# Substitutions in a minibinder against a META domain-containing protein

The target was a META domain-containing protein from Alphaproteobacteria.

Target sequence: MSRPLCLTALLLALPLPAPAQDFTTAAEVKPILTATKDQWVAIREYDGKDLIYFTNLLAWRCGLTQVAWGINGGAAETAMPMEPCHEGEAQPNALKMEEMLPYAEAPLGSIASLTVAVTFDDGSVETASYERKAVLMP

Starting binder sequence: QKKKKKKKKKKDPSRFMMRQFKKTLKKLKKYLEKEIKELKKKLKSAPSEEERERYELLLFAYEHQLRNIESALDKD

The two are predicted to dock like this:
């Protein structure tokens, strides 16, 4: 009274899945941001204010833990609020800007220089500094 | 006679990542174009002053992002 117990049908043709590249990790976003430091920020004069746009940083926020800034020689200690990463969506980095706008405000003309510090999800930090005229949009 | 260095072709993770990055940028471009079109439509529909200011601020952000993405797509 025995039954054959060897049902070892290992149907293994595992296709190697192409990894989904949504740019949600520090390793994915760091090369992008390191290569595009001149595009991290824009300053706009609008409605009697200086606006600092962080849009091109926040576009990769799924791989970041913080964006911080400081002006006129100040350290980058003011946190820029970030719209949460839309994990699970087709484009998790897409900015919807429904409740969180991608800019900070300062008094008109008050920004002579800007320092930005970006902390990636792996804890590393990248910084850049700008003179007003280099990032002022017409 | 000049000695030529033979180049080996290998699977290159940075080429794979760059190809995937450009695919992501193309999807984002389509998203941004849609959002910009919708914001311009909202601006034409005579919004309140508060709404108009908000749409103008968002439009600037999306247009700036679109210009950045288009520049990146034009590079090799």

All structures and outcomes here were computed, and no affinity was measured.

## Helix 2 against the target's strands

The first mutant combined Leu58 to Met, His64 to Leu and Asn68 to Met, all in helix 2, and its predicted affinity improved over the starting design. His64 had only grazed the target, whereas Leu64 packed against target Ala42, Tyr53 and Met137, plausibly a better match for these largely nonpolar side chains. Met68 retained contact with target Gln39 and Asn56, while Met58 kept target Met97 but lost Leu101. No single substitution could be credited, and all three entered the baseline.

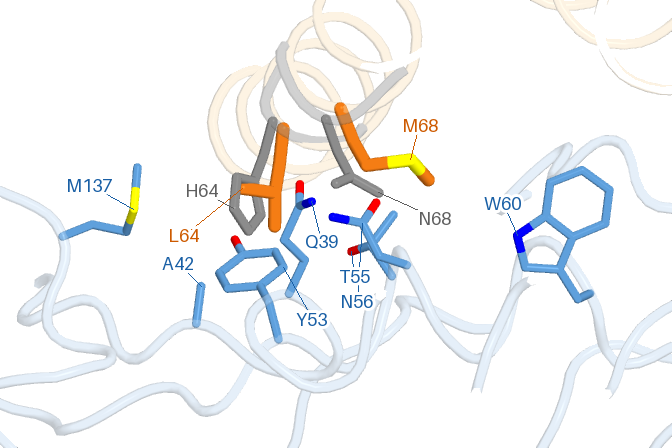
His64 to Leu and Asn68 to Met near target Gln39, Ala42, Tyr53, Asn56 and Met137, with old side chains gray, new ones orange and target residues blue. Each close-up shows one of several predicted models, with close polar atoms joined by dashes; the description keeps to bonds found in a majority of the models.

With Phe21 to Leu, Phe60 to Trp and Arg67 to Trp, binding was expected to stay level with the baseline, which was kept. Leu21 still met target Phe23, Ile32 and Trp60, and the binder's new Trp60 still lay against target Arg44, Tyr53 and Met137. Trp67 found no steady partner, so the added bulk reached no new surface.

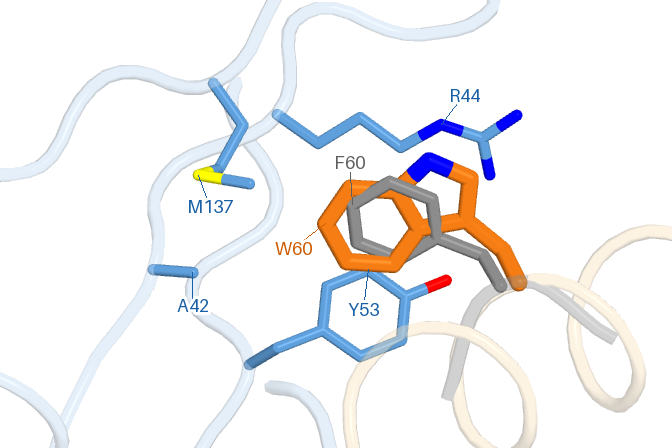
Phe60 to Trp beside target Arg44, Tyr53 and Met137.

## The margins of the interface

Met17 to His with Lys27 to Asn, both in helix 1, gave predicted parity and was not adopted. His17 gave up the methionine's packing against target Phe23 and Glu28, suggesting that this contact mattered little. Position 27 only brushed target Gln91 before and after.

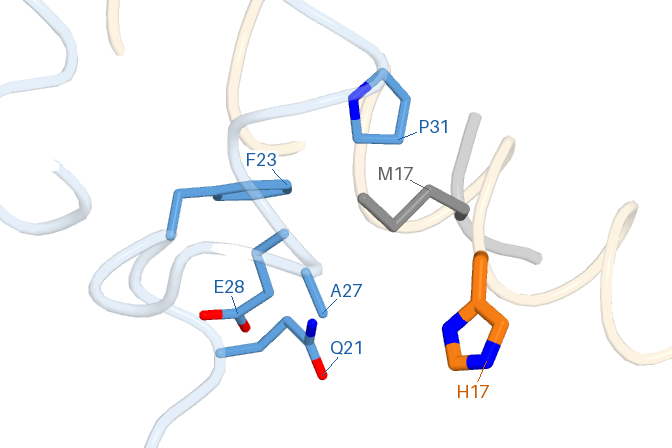
Met17 to His near target Phe23 and Glu28.

For Arg52 to Met with Met68 to Pro, the prediction was flat, and the baseline stood. Neither residue at position 52 engaged the target. Pro68 kept contact with target Gln39 but lost Asn56, and binder Glu56 traded its hydrogen bond to target Tyr46 for a salt bridge with target Arg44. Proline usually disrupts helices, but no cost was apparent here.

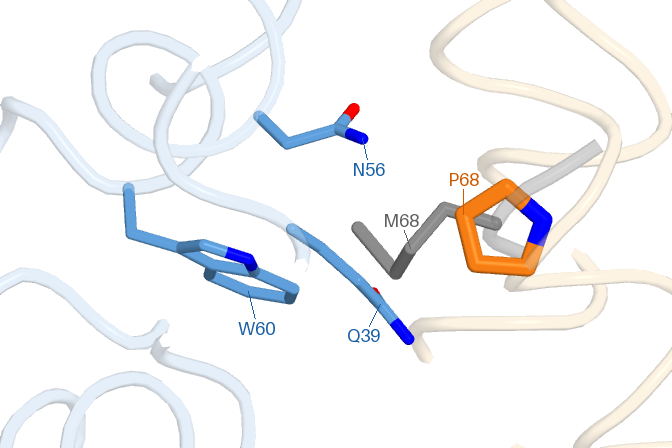
Met68 to Pro near target Gln39 and Asn56.

The mutant carrying Met17 to Phe, Tyr31 to Phe and Glu56 to Leu was predicted to bind on par with the baseline and was set aside. Phe17 spread onto target Pro31 and Ile32. Phe31, lacking a hydroxyl, lost the hydrogen bond to the backbone of target Leu95, and Leu56 could not make the one to target Tyr46. These changes may have cancelled, or each may have been minor.

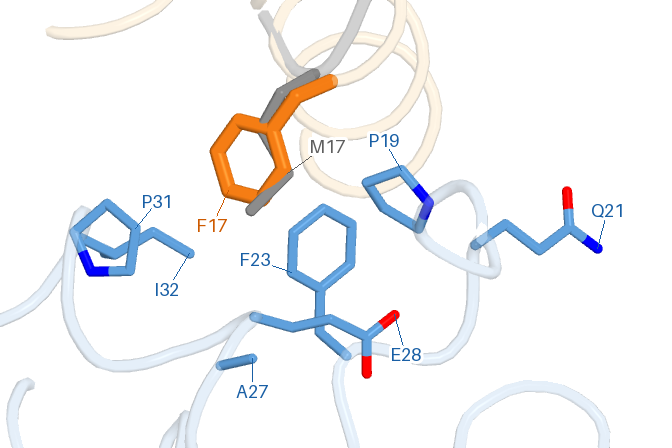
Met17 to Phe among target Phe23, Glu28, Pro31 and Ile32.

## Helix 2 and the loop around target Met97

After Lys27 to Gln and Arg54 to His, predicted affinity diminished, and the pair was dropped. Arg54 had hydrogen-bonded to the backbone of target Met97 and Glu98, but the shorter histidine no longer reached Glu98. Binder Tyr31, Glu56 and Leu57 also lost hydrogen bonds. Gln27 made no steady contact, but since position 27 had tolerated asparagine, position 54 was the likelier cause.

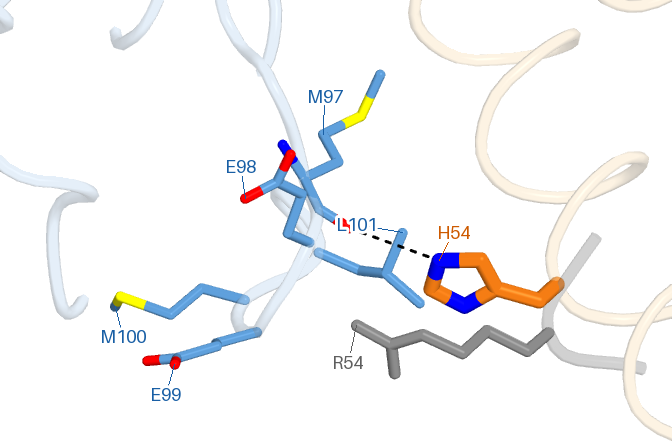
Arg54 to His beside target Met97, Glu98 and Leu101.

Once Gln20 to Ser, Leu57 to Glu and Tyr62 to Ile were introduced, binding was expected to fall far below the baseline, and none was kept. Leu57 had packed among target Tyr46, Leu101 and Tyr103. Glu57 hydrogen-bonded to Tyr103 but left Tyr46, and its charge probably suited this hydrophobic site poorly. Ile62 lost the tyrosine's bond to the backbone of target Leu95, while Ser20 gained one to target Gln21.

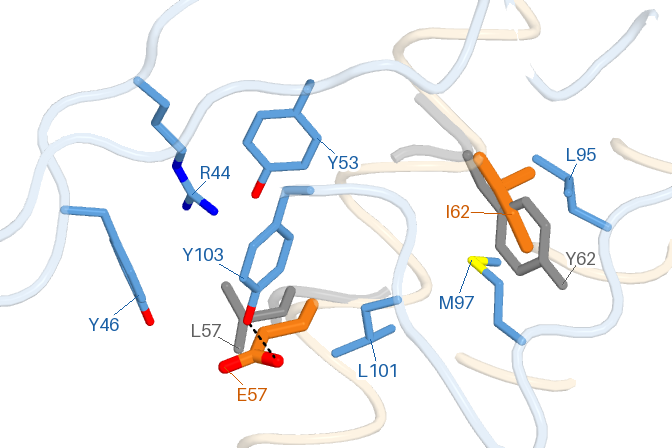
Leu57 to Glu and Tyr62 to Ile near target Tyr46, Leu95, Met97, Leu101 and Tyr103.

Leu57 to Trp with Tyr62 to Glu gave a large predicted loss and was rejected. Trp57 lay toward target Met97 and Pro102, giving up target Tyr46 and the bond from its own backbone to target Tyr53. Glu62 stayed on target Met97 without bonding to Leu95. Hydrophobicity at position 57 was apparently not enough, although both positions had again changed together.

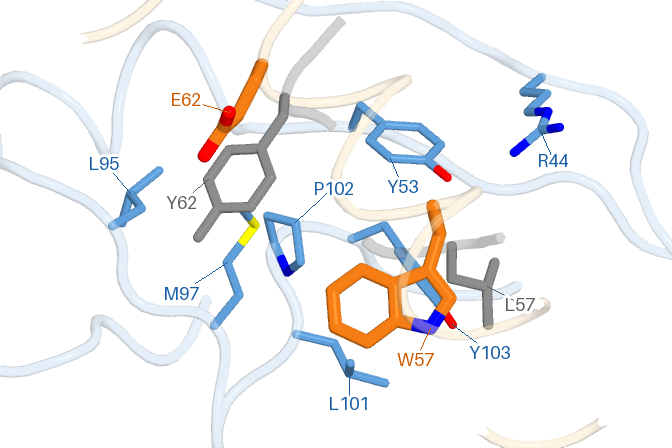
Leu57 to Trp and Tyr62 to Glu near target Tyr53, Leu95, Met97, Pro102 and Tyr103.

For Met58 to Leu with Phe60 to Arg, predicted binding was sharply down, and the baseline remained. The complex could not be modelled reliably, so the new contacts were unknown. Leu58 merely restored the starting residue, which cast suspicion on Arg60: it would replace a packed ring with a positive charge beside target Arg44.

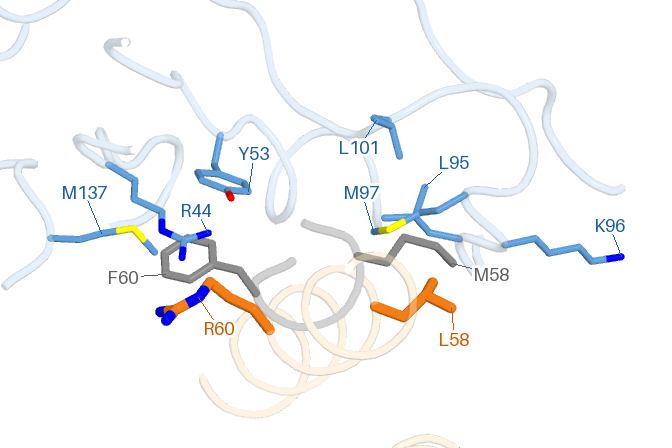
Phe60 to Arg and Met58 to Leu with target Arg44, Tyr53, Met97 and Met137.

The Ala61 to Ile and Met68 to Val mutant was predicted to bind more weakly and was not retained. Ile61 added target Thr55 to the alanine's partners, target Tyr53, Met97 and Pro102, yet binder Glu56 and Leu57 lost their hydrogen bonds. The branched side chain may have crowded a close approach. Val68 also largely withdrew from target Gln39 and Asn56.

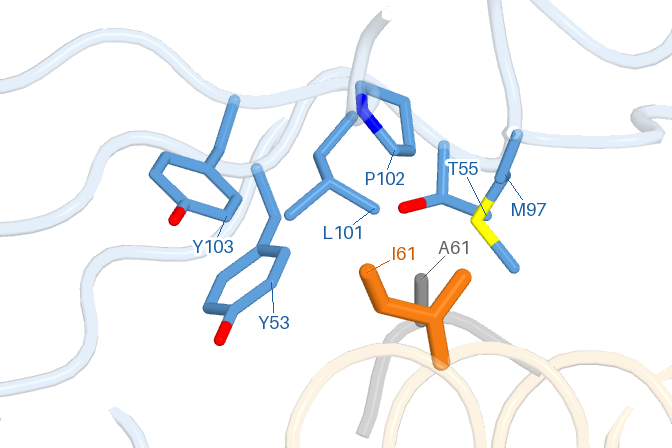
Ala61 to Ile among target Tyr53, Thr55, Met97 and Pro102.

With Phe60 to Tyr, Ala61 to Phe and Met68 to Val, predicted affinity dropped steeply, and the mutant was discarded. No dependable binding arrangement emerged. A ring in the space occupied by Ala61 was a plausible obstacle, but there were no contacts to confirm it.

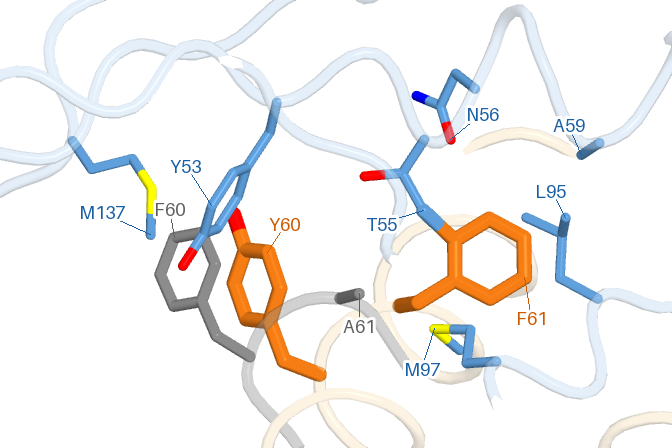
Ala61 to Phe and Phe60 to Tyr with target Tyr53, Thr55, Met97 and Met137.

## Around target Thr55 to Trp60

With Leu28 to Ile in helix 1 and Gln65 to Glu in helix 2, binding was expected to increase, and this mutant became the baseline. Both old residues had been only loosely engaged. Ile28 now packed against target Trp60, while Glu65 packed against target Ala59 and hydrogen-bonded through its backbone to target Asn56. Binder Leu64 also bonded to Asn56 through its backbone, and binder Met68 reached target Thr36. Glu65 formed no salt bridge, so closer seating of the helices seemed a likelier explanation than charge.

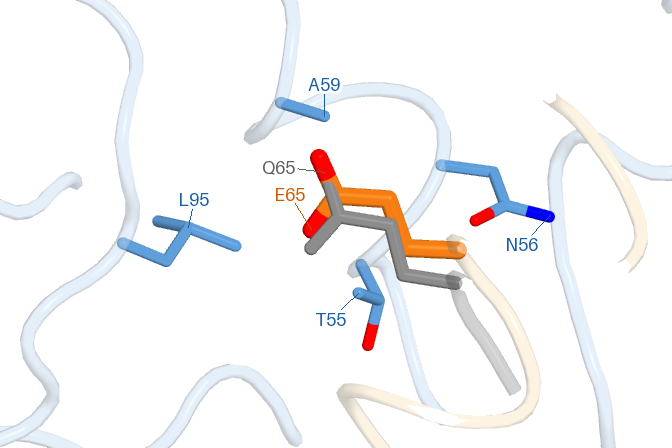
Gln65 to Glu beside target Thr55, Asn56, Ala59 and Leu95.

Arg54 to Tyr, Phe60 to Leu and Ala61 to Lys together produced a large predicted loss and were not kept. The binder shifted on the target. Tyr54 bonded to the backbone of target Lys96 instead of Met97 and Glu98, and Lys61 left target Tyr53 and Pro102. Leu60 kept the phenylalanine's partners. A long, charged residue at the snug position 61 could have forced the shift.

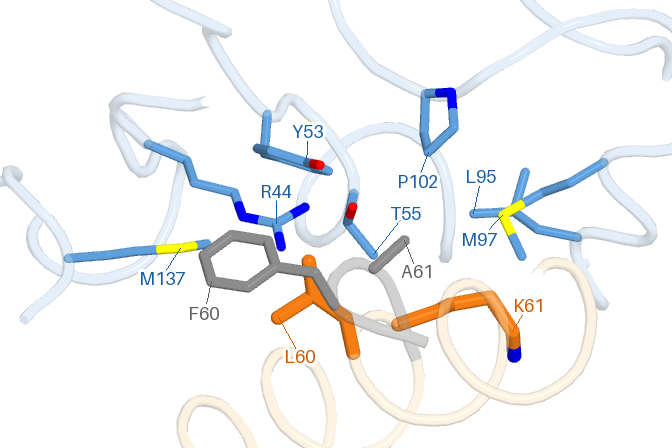
Ala61 to Lys and Phe60 to Leu near target Arg44, Tyr53, Thr55, Met97 and Met137.

## The patches at target Phe23 and Tyr53

For Phe21 to Ala, Thr24 to Ser and Met58 to Gln, the prediction was unchanged, as was the baseline. Ala21 lost target Ile32, but binder Met18 moved onto it and binder Ile28 reached target Phe23, perhaps compensating. Ser24 lost the threonine's bond to the backbone of target Gln21. Gln58 still packed against target Met97 and added a bond to its backbone.

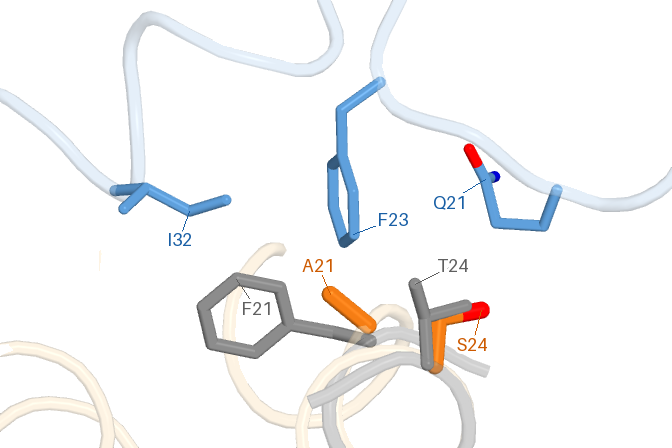
Thr24 to Ser and Phe21 to Ala beside target Gln21, Phe23 and Ile32.

The mutant with Met58 to Tyr and Phe60 to Met was predicted to bind less tightly and was dropped. Tyr58 gained target Leu101 and a bond to the backbone of target Met97, but binder Leu57 lost Leu101 and binder Arg54 lost target Glu98. Met60 kept the same partners as before. The tyrosine may have displaced its neighbours, or methionine may have packed less well than a flat ring.

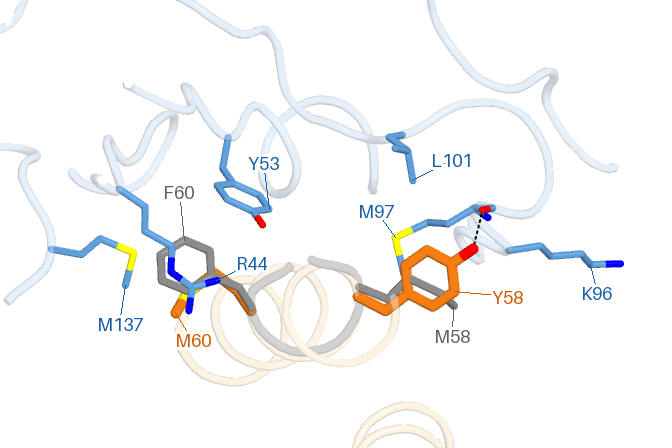
Met58 to Tyr and Phe60 to Met near target Arg44, Tyr53, Met97, Leu101 and Met137.

Following Leu57 to Phe and Met68 to Glu, predicted affinity was greatly diminished, and neither was adopted. The new contacts did not explain this well: Phe57 added target Leu51, and Glu68 hydrogen-bonded to target Thr36 and Trp60. However, hydrogen bonds were lost at binder positions 31, 56 and 57. An oversized ring or a partly buried carboxylate could have been responsible.

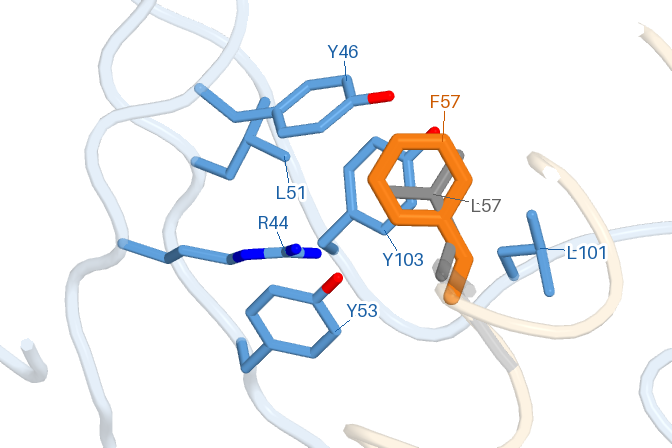
Leu57 to Phe among target Tyr46, Leu51, Leu101 and Tyr103.

When Phe21 to Ala and Thr24 to Ser were combined with Glu56 to Asp, binding was expected to stay level, leaving the baseline in place. Ala21 again touched only target Phe23, and Ser24 this time kept the bond to the backbone of target Gln21. Asp56 exchanged target Tyr46 for a salt bridge with target Arg44, suggesting that neither pairing was decisive.

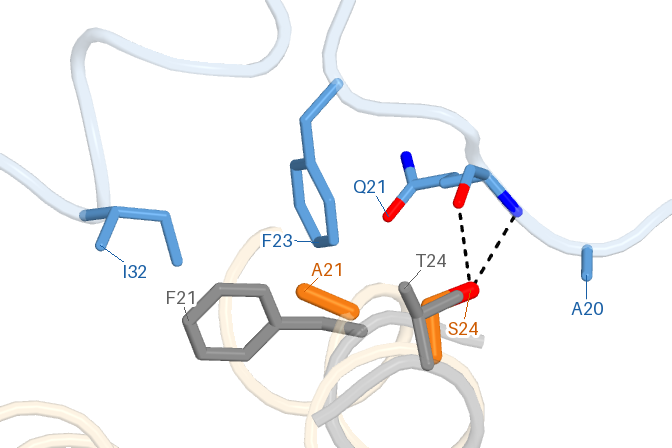
Thr24 to Ser and Phe21 to Ala near target Ala20, Gln21, Phe23 and Ile32.

## The rim near target Gln39

Leu25 to Trp, Arg54 to Phe and Met68 to Tyr yielded a predicted loss and were rejected. Trp25 gained target Ile32, but Tyr68 left target Thr36 and Trp60 for Gln39. Phe54 packed against target Leu101 and could not hydrogen-bond to that loop's backbone. Every ring tried at position 54 had accompanied a decline, suggesting that arginine's reach and hydrogen-bond donors mattered.

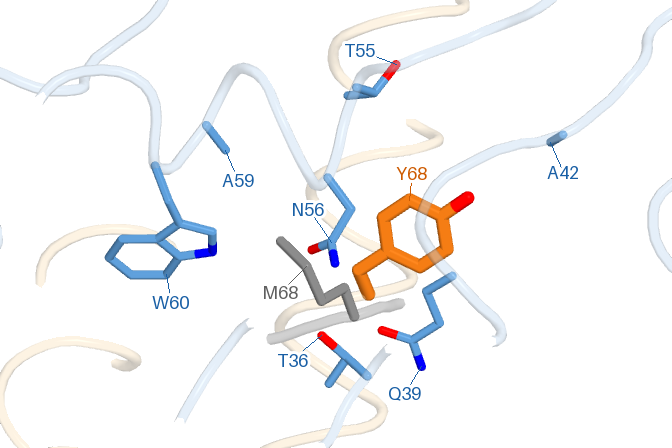
Met68 to Tyr near target Thr36, Gln39, Asn56 and Trp60.

For Lys6 to Pro, Met18 to Ile and Ser71 to Arg, predicted binding was flat, and the baseline was retained. Positions 6 and 18 lacked steady contacts before and after. Arg71 replaced a hydrogen bond to target Gln39 with packing against it and a salt bridge to target Asp38. Any benefit may have been offset as binder Leu64 and Glu65 lost their bonds to target Asn56.

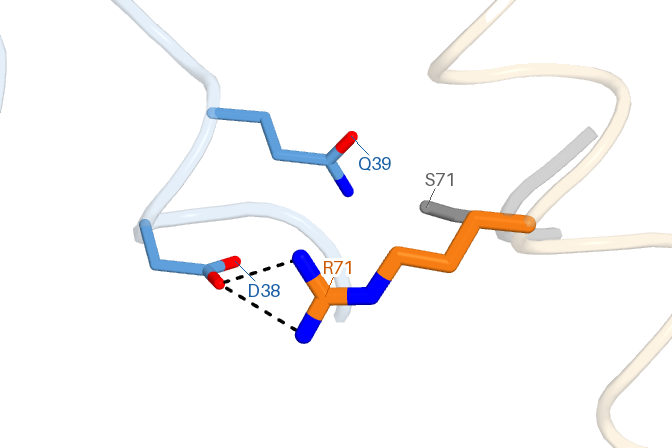
Ser71 to Arg beside target Asp38 and Gln39.

## The complete interface

The best design carried Leu28 to Ile, Leu58 to Met, His64 to Leu, Gln65 to Glu and Asn68 to Met. Its interface was modelled with confidence, and its predicted binding far exceeded that of the starting design.

Final binder sequence: QKKKKKKKKKKDPSRFMMRQFKKTLKKIKKYLEKEIKELKKKLKSAPSEEERERYELMLFAYELELRMIESALDKD

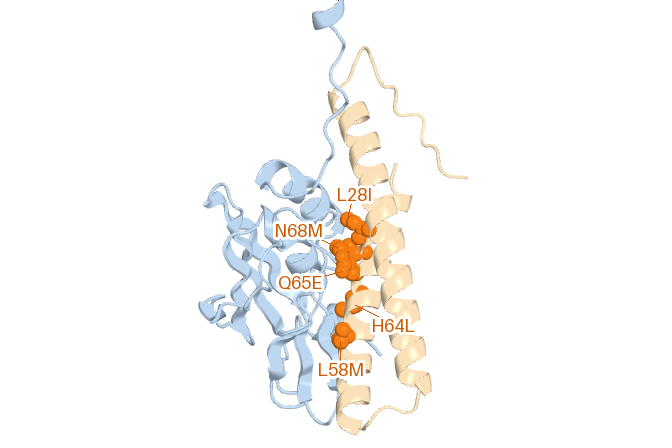
The whole final complex, with the target pale blue, the binder pale orange and side chains that differ from the start as orange spheres.

Because substitutions were always made in combination, preferences at single positions remained inferences. The predictions favored an interface carried mainly by helix 2. They favored leucine at binder position 57 among target Tyr46, Leu101 and Tyr103, an aromatic Phe or Trp at 60 against target Arg44, Tyr53 and Met137, and a small alanine at 61. Binder Arg54 and Tyr62 were best kept for their hydrogen bonds to the target's loop backbone. The predicted gains came with nonpolar Leu64 on target Ala42 and Tyr53, Met58 and Met68 alongside it, and Ile28 and Glu65 against the target helix bearing Ala59 and Trp60.

Binder positions 17, 21, 24 and 56 tolerated varied side chains. The predictions disfavored mutants with charge or aromatic bulk at 57, a positive charge at 60, larger residues at 61 or rings at 54, even when these made new contacts.